# A minibinder for a Bacillaceae amidase

The target was an N-acetylmuramoyl-L-alanine amidase family protein from Bacillaceae.

Target sequence: MVKICIDAGHGAHDSGAIGNGLREKDIVLKVALKVQEMLVGRYKNVEAILTRYDDTFVTLSGRADYANRQGCDAFVSIHCNSGGGYGFETFRMQGVNDSRTVEFQQAVHKHLSAVYANNVSPYRDRGMKQSNLAVLRETNMIAVLTENLFMDNVEIKHFNDESFLTKVAEAHVEGIAEFFGLSRKEAPQPQSYRIIMGDFNAKAWMEATLAKVKETFPGYGVWVQEL

Starting binder: MKKIKYKKITKEEFEKILDSIKKRKDKDGNLRKNYFPIIVRLLADANIEKLVEKAKEIVPDAKVFYVKELGIFYFQPVQ

Modelled complex:
Amino acid sequence: MVKICIDAGHGAHDSGAIGNGLREKDIVLKVALKVQEMLVGRYKNVEAILTRYDDTFVTLSGRADYANRQGCDAFVSIHCNSGGGYGFETFRMQGVNDSRTVEFQQAVHKHLSAVYANNVSPYRDRGMKQSNLAVLRETNMIAVLTENLFMDNVEIKHFNDESFLTKVAEAHVEGIAEFFGLSRKEAPQPQSYRIIMGDFNAKAWMEATLAKVKETFPGYGVWVQEL
Amino acid sequence: MKKIKYKKITKEEFEKILDSIKKRKDKDGNLRKNYFPIIVRLLADANIEKLVEKAKEIVPDAKVFYVKELGIFYFQPVQ
């Protein structure tokens, strides 16, 4: 059983970078949720956990501590970039050059770069890099951080397309699955399910029900959404 | 453990139910104010039957529908 921790950067008061009408925290959460669903839904002998599954804040150390306490075999932090550039890059911890960590970064990077090269123009593969980032430094398993296009470049607008968002999530999944040699599930079943409760004709009733649902379904993701 | 009862419906039937809810009127003849539904995201490896039963305990009077095409268990609360 391979256990993967997926870390959607930022959350709540920490929007991450903002640009082109989008917030980094929202993009990376959507990608992370899809990565978890696809990984568990498509592959055998894999477990996937998230550092957050809604718009909440987790400290950098808290993200790493969670992955470490859970005994994860790999850690993938999902971000978007900012600062005037364009394209895609990945990071491993500075000075960490063991073959497993490098091969993990290569597998994830390769699949994502292929998706971006096929769907984004102009596209720049900024390469596989190293950096002294807290979530990479403080995790005790192989770890990679993905920087998925620049919030301050119009390229980020591709994330308004659900199909594109799905392809980015799928690329993360395929990189992980390739590295660990995961086997696909055989049966064509729904990749995920939803429980939907509503409508409600009183705000207090909806809010009371929401509180009970959050208590009953910890770790699944619970939200309110117009259908 | 007893199996929760639900009505299997198509995607099209589900969309009609949602449309009819949007057209409901209050006692004064105005369109009913509706608050957005609650969504629970379930993973493919979850014990779906057990989790659906837990949801029924929260909204025990709800009509329950299953939309196989979408993987949706829809709980329509009784007003």
């Amino acid at each position: 059983m391979v256990k993967i921790c997926i870390d959607a950067g930022h959350g709540a008061h920490d929007s991450g970078a903002i640009g082109n009408g989008l917030r980094e925290k929202d993009i990376v959460l959507k990608v992370a949720l899809k990565v978890q669903e696809m990984l568990v839904g498509r592959y055998k002998n894999v477990e996937a956990i998230l550092t957050r599954y809604d718009d909440t804040f987790v400290t950098l150390s808290g993200r790493a501590d969670y992955a470490n306490r859970q005994g994860c075999d790999a850690f993938v932090s999902i971000h978007c970039n900012s600062g005037g550039g364009y394209g895609f890059e990945t990071f491993r911890m500075q000075g960490v050059n063991d073959s497993r960590t490098v091969e993990f970064q290569q597998a994830v990077h390769k699949h994502l770069s292929a998706v971006y090269a096929n769907n984004v123009s102009p596209y720049r593969d900024r390469g596989m890099k190293q950096s002294n980032l807290a979530v990479l430094r403080e995790t005790n398993m192989i770890a990679v951080l993905t920087e998925n296009l620049f919030m301050d470049n119009v390229e980020i607008k591709h994330f308004n397309d659900e199909s594109f968002l799905t392809k980015v999530a799928e690329a993360h999944v395929e990189g992980i699955a390739e590295f660990f040699g995961l086997s696909r599930k055989e049966a064509p079943q729904p990749q995920s399910y939803r429980i939907i409760m509503g409508d409600f004709n009183a705000k207090a009733w909806m809010e009371a029900t929401l509180a009970k649902v959050k208590e009953t379904f910890p770790g699944y993701g619970v939200w309110v959404q117009e259908l | 453990m007893k199996k929760i009862k639900y009505k299997k419906i198509t995607k099209e039937e589900f969309e009609k139910i949602l449309d009819s809810i949007k057209k409901r009127k209050d006692k004064d003849g105005n369109l009913r104010k509706n608050y957005f539904p609650i969504i629970v995201r379930l993973l493919a490896d979850a014990n779906i039957e057990k989790l659906v039963e837990k949801a029924k305990e929260i909204v025990p009077d709800a009509k329950v529908f299953y939309v196989k095409e979408l993987g949706i268990f829809y709980f329509q609360p009784v007003q």

All structures and binding effects here were computed rather than measured, and they may be mistaken.

## The binder's strands and their flanks

On a quick computational pass, L42F, F73V and F75R seemed to hurt binding badly. All three original residues had made backbone hydrogen bonds to the target, and binder Leu42 and Phe75 had rested against target Ile195. Arginine plausibly suited that hydrophobic surface poorly, but the mutant could not be placed reliably, so the cause stayed open.

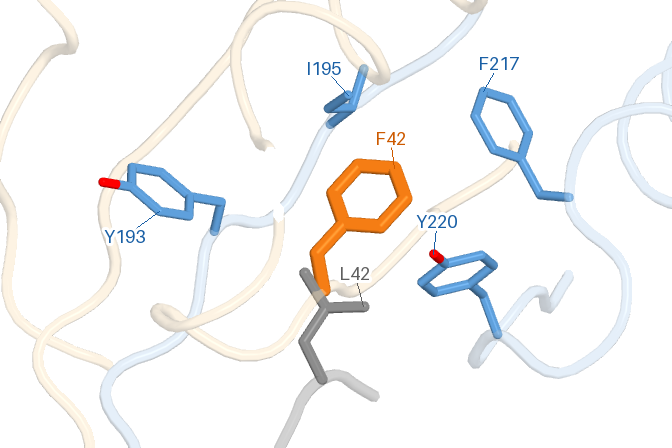
L42F near target Tyr193 and Ile195, with the old side chain gray, the new one orange and target residues blue. In every panel, a dashed line is a polar contact in that particular model; the discussion ignores those that don't recur across predictions.

Under Y35K, I58E and I72L, predicted binding was far worse. Binder Tyr35 had covered target Phe200 through Lys203, whereas lysine only grazed the target. Binder Glu58 hydrogen-bonded to target Thr216 but brought a charge beside hydrophobic Val213, while binder Leu72 kept its contact with target Ile196. Lost aromatic packing may have contributed.

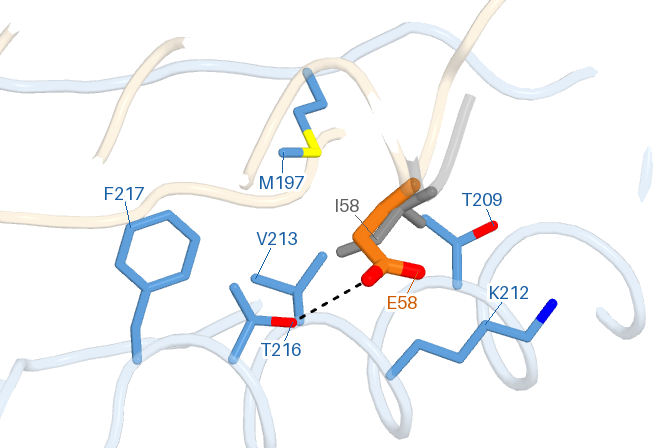
I58E near target Lys212, Val213 and Thr216.

Within the binder, I38N, Y66F and Q76L hardly altered modelled affinity, and the parent sequence stayed. Binder position 38 lost its backbone bond to target Met197 and retained only Leu210 from a hydrophobic patch. Binder Phe66 settled against target Tyr193, and binder Phe36 gained a backbone bond, perhaps compensating.

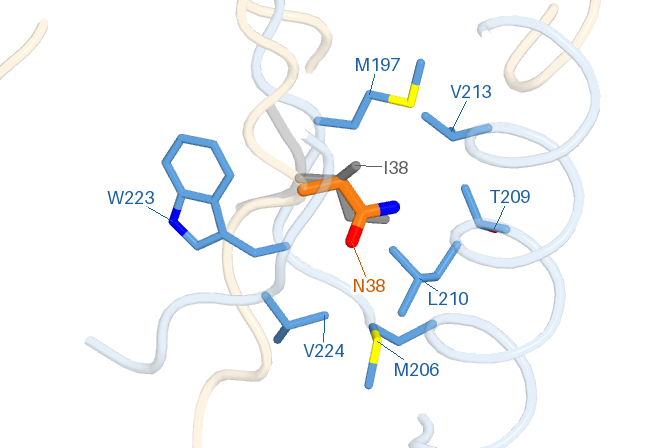
I38N near target Met197, Leu210 and Val213.

In silico, F36K, I38M and Y74E lowered affinity sharply. Binder Phe36 had lain against target Val224, and binder Tyr74 against target Ile196. Trading both rings for charges probably cost packing, though there was no dependable structure to check.

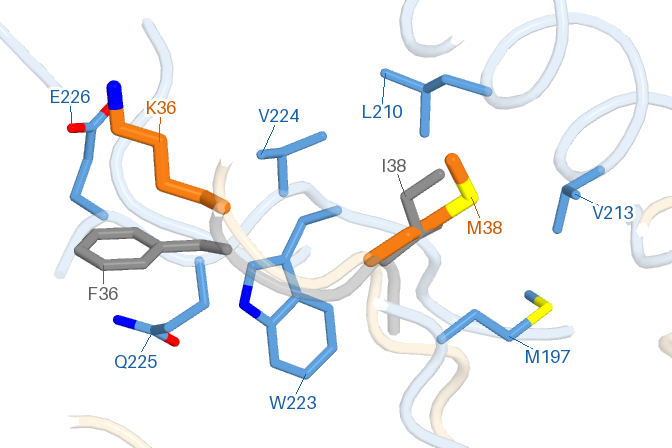
I38M and F36K near target Met197, Leu210 and Val224.

I39W, G71K and F73Q were expected to lower affinity greatly. Binder Trp39 added a hydrogen bond to target Gln225, but the binder shifted, and its positions 71 and 73 lost their backbone bonds to the target strand carrying Arg194 and Ile196. That pairing apparently mattered more than the new bond.

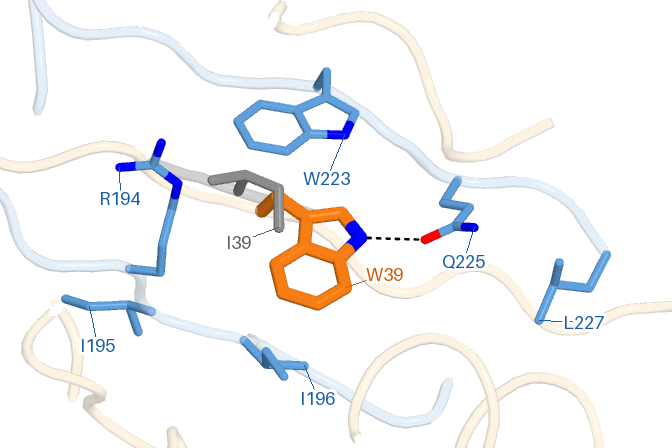
I39W near target Ile196, Trp223 and Gln225.

## The first strand and the loops

A quick calculation on P37L, R41G and L43K suggested that they helped binding, and this mutant became the parent sequence. The binder's first strand slipped by one residue. Its Leu37 took over from Ile38, pairing with target Met197 and filling the patch around Phe200, Met206 and Leu210. Unlike proline, leucine has a backbone NH to donate, which may have allowed this new register.

Meanwhile, binder position 41 gave up its salt bridge to target Glu37, and binder Lys43 only brushed the target. No single substitution could be credited.

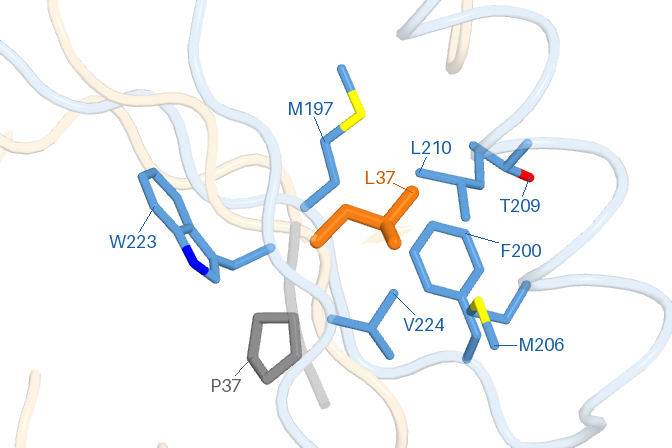
P37L near target Met197, Phe200 and Leu210, with the old binder laid onto the new pose.

With Y35F, A44V and P77S, computed binding was worse than for the new parent sequence. Binder Phe35 kept the tyrosine's contacts. However, binder Val44 lost a backbone bond to target Gln191, and binder Ser77 traded packing against target Gly198 and Phe200 for a backbone bond. Those two seemed the likelier causes.

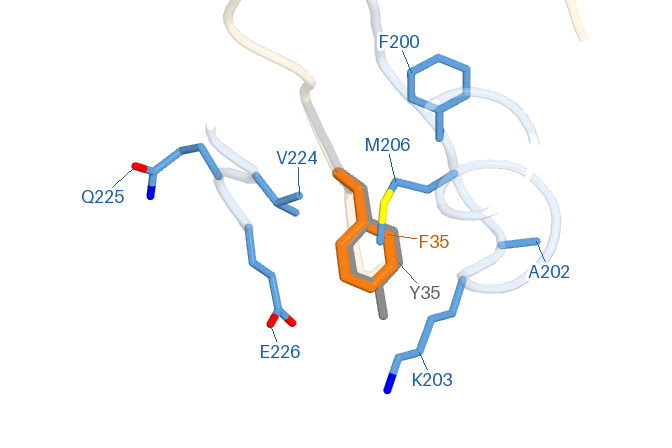
Y35F near target Phe200, Lys203 and Met206.

The substitutions L37E, Y66F and K68V greatly decreased predicted affinity. Binder Glu37 left the hydrophobic patch and paired with target Gln225, as the proline had. Burying a carboxylate is costly, which could explain the move. Binder Phe66 still met target Tyr193, and binder position 68 remained peripheral.

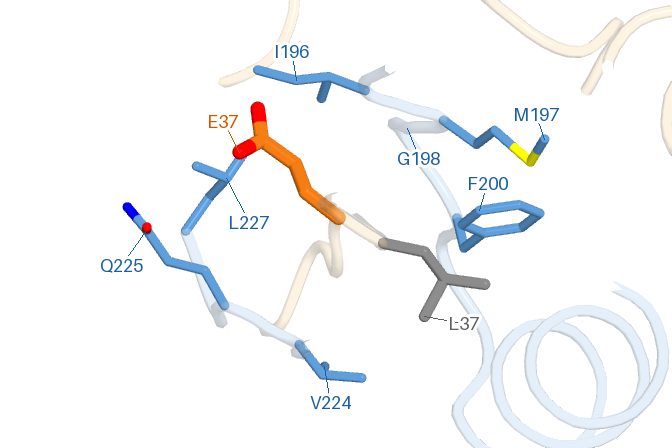
L37E near target Ile196, Gln225 and Leu227.

In the calculations, I38M, L51H and Q79R lowered affinity. Binder Met38 kept its backbone bond to target Trp223 but stopped packing against that residue, and binder Arg79 lost the glutamine's hydrogen bonds to target Asp199. A new bond from binder His51 to target Tyr220 apparently did not make up the difference.

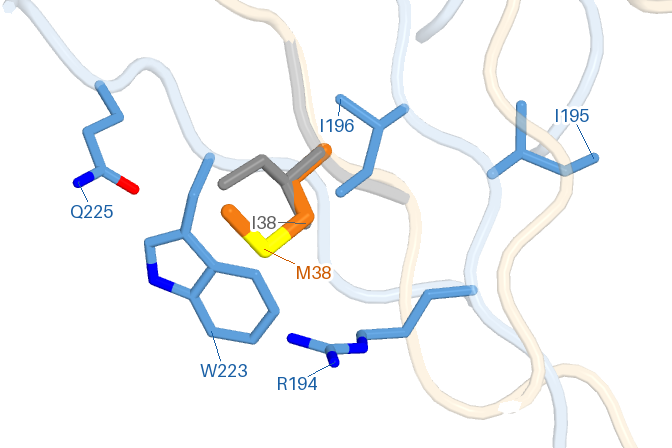
I38M near target Arg194, Ile196 and Trp223.

I38M, I39D and I72K were expected to reduce affinity substantially. Binder Ile39 had paired with target Ile195 and nestled among Val213, Phe217 and Val222. Aspartate made only glancing contact, probably because its charge suited that surface poorly. Binder Lys72 also approached the like-charged target Arg194, while binder Met38 kept the isoleucine's contacts.

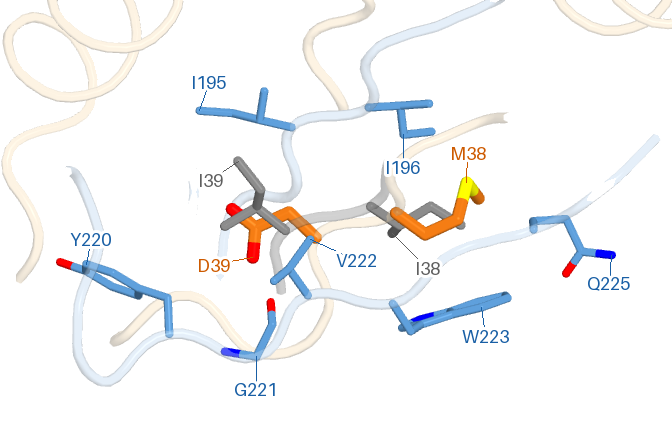
I39D and I38M near target Ile195, Val222 and Trp223.

At first look, I21H, L37F and K54M seemed to hurt modelled binding. Binder Phe37 left the hydrophobic patch to pair with target Gln225, so hydrophobicity alone apparently could not hold the slipped register. Binder His21 gained a hydrogen bond to target Asp199, and binder Met54 stayed against target Thr216.

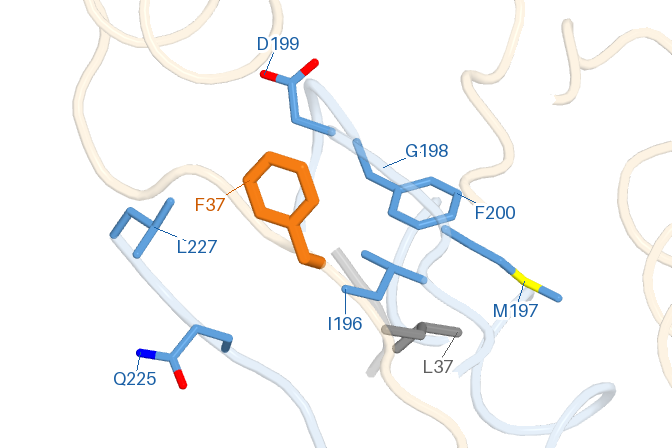
L37F near target Ile196, Gln225 and Leu227.

Under K43R, E69R and Q79V, predicted binding was worse. Binder positions 43 and 69 had little or no target contact before or after. Binder Gln79, however, had hydrogen-bonded to target Asp199 and Asn201, and nonpolar valine lost those bonds, the likeliest explanation.

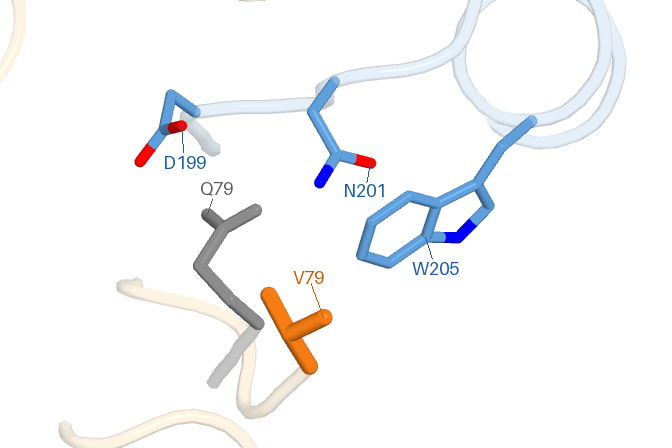
Q79V near target Asp199, Asn201 and Trp205.

## Around target Trp223 and Phe200

Within the binder, Y35K, I39T and D45S increased computed affinity, and this mutant became the parent sequence. The first strand returned to its original register. Binder Thr39 paired with target Trp223 beside Arg194, a partly polar setting that plausibly suited a small, strand-favoring hydroxyl residue. Binder Ser45 made no steady contact.

Binder Lys35 paired with target Leu227, while binder Phe36 took the tyrosine's place against target Phe200. That replacement ring may explain why Y35K was tolerated here, though it had been part of a much poorer mutant earlier.

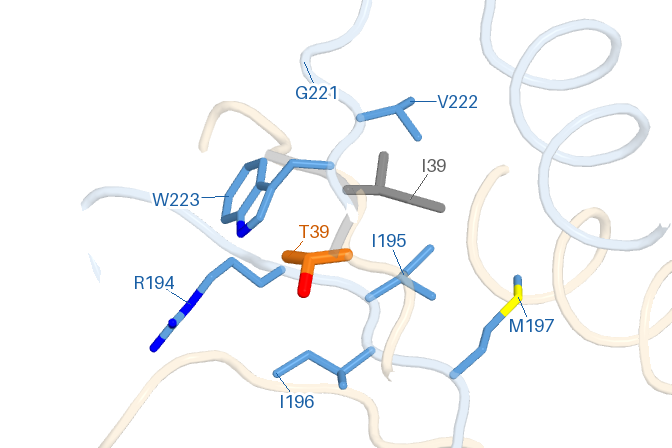
I39T near target Arg194, Ile196 and Trp223.

In silico, L37I, V40E and Y66P lowered affinity steeply. The strand slipped again, putting binder Ile37 opposite target Met197. Binder Glu40 lacked the valine's contacts with target Phe217, Tyr220 and Val222, and binder Pro66 lost touch with target Tyr193. Either the charge or a proline within a strand could have been responsible.

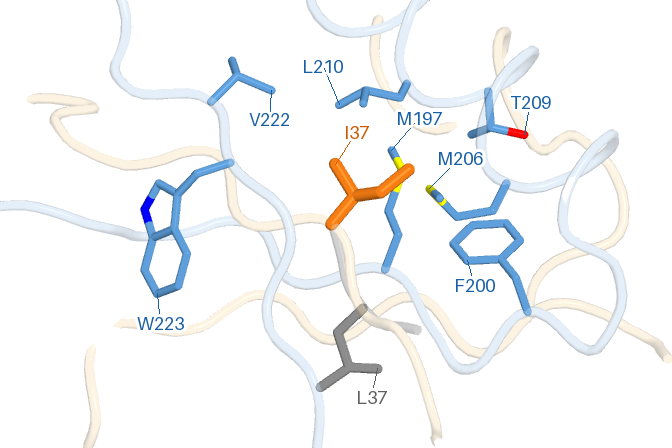
L37I near target Met197, Phe200 and Leu210.

F36Y, F73Y and P77I were expected to leave affinity about intact, and were not carried forward. Both tyrosines reproduced the phenylalanines' contacts, suggesting room for the hydroxyls but little use for them. Binder Ile77 kept the proline's packing and added a backbone bond to target Gly198, without evident benefit.

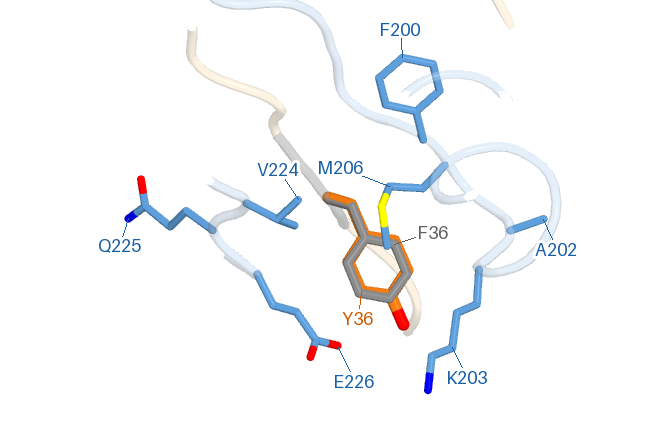
F36Y near target Phe200, Met206 and Val224.

A quick prediction for K35E, V40A and K54L pointed to weaker binding. Binder Glu35 sat near the like-charged target Asp199. Binder Ala40 kept its backbone bond but no longer reached target Phe217, Tyr220 or Val222. Either change could have hurt, while binder Leu54 preserved the contact with target Thr216.

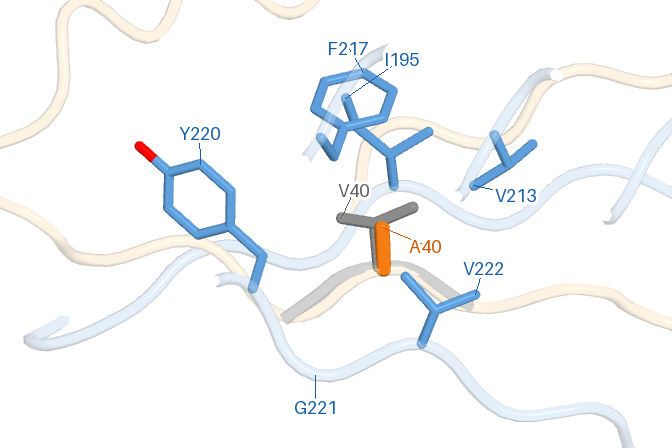
V40A near target Phe217, Tyr220 and Val222.

## The whole interface

The best design carried Y35K, P37L, I39T, R41G, L43K and D45S, and its predicted binding was far better than the starting binder's.

Final binder: MKKIKYKKITKEEFEKILDSIKKRKDKDGNLRKNKFLITVGLKASANIEKLVEKAKEIVPDAKVFYVKELGIFYFQPVQ

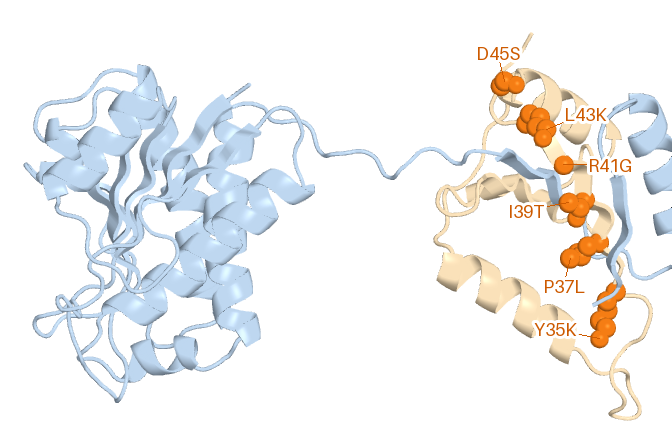
The final complex, with the target pale blue, the binder pale orange and side chains that differ from the start as orange spheres.

So what did this target want? The predictions favored backbone pairing along binder positions 36–42 and 71–75, supported by hydrophobic side chains. In the final register, that meant an aromatic ring at binder 36 against target Phe200, leucine at binder 37, and valine at binder 40 reaching target Phe217. Binder Ile38 filled the patch around target Leu210, although asparagine was tolerated there in one mutant.

The favored binders also kept Leu42, aromatic rings at 73–75, nonpolar packing at 77 and a hydrogen-bonding glutamine at 79. Threonine suited binder 39 when it faced target Trp223, and the salt bridge from binder 41 was dispensable.

The predictions disfavored mutants with acids at binder 37, 39 or 40, charges replacing the rings at 36, 74 or 75, or proline at 66. Because substitutions came in groups, these preferences remained inferences, and because the first strand could slip, each side chain had to be judged by the surface it actually faced.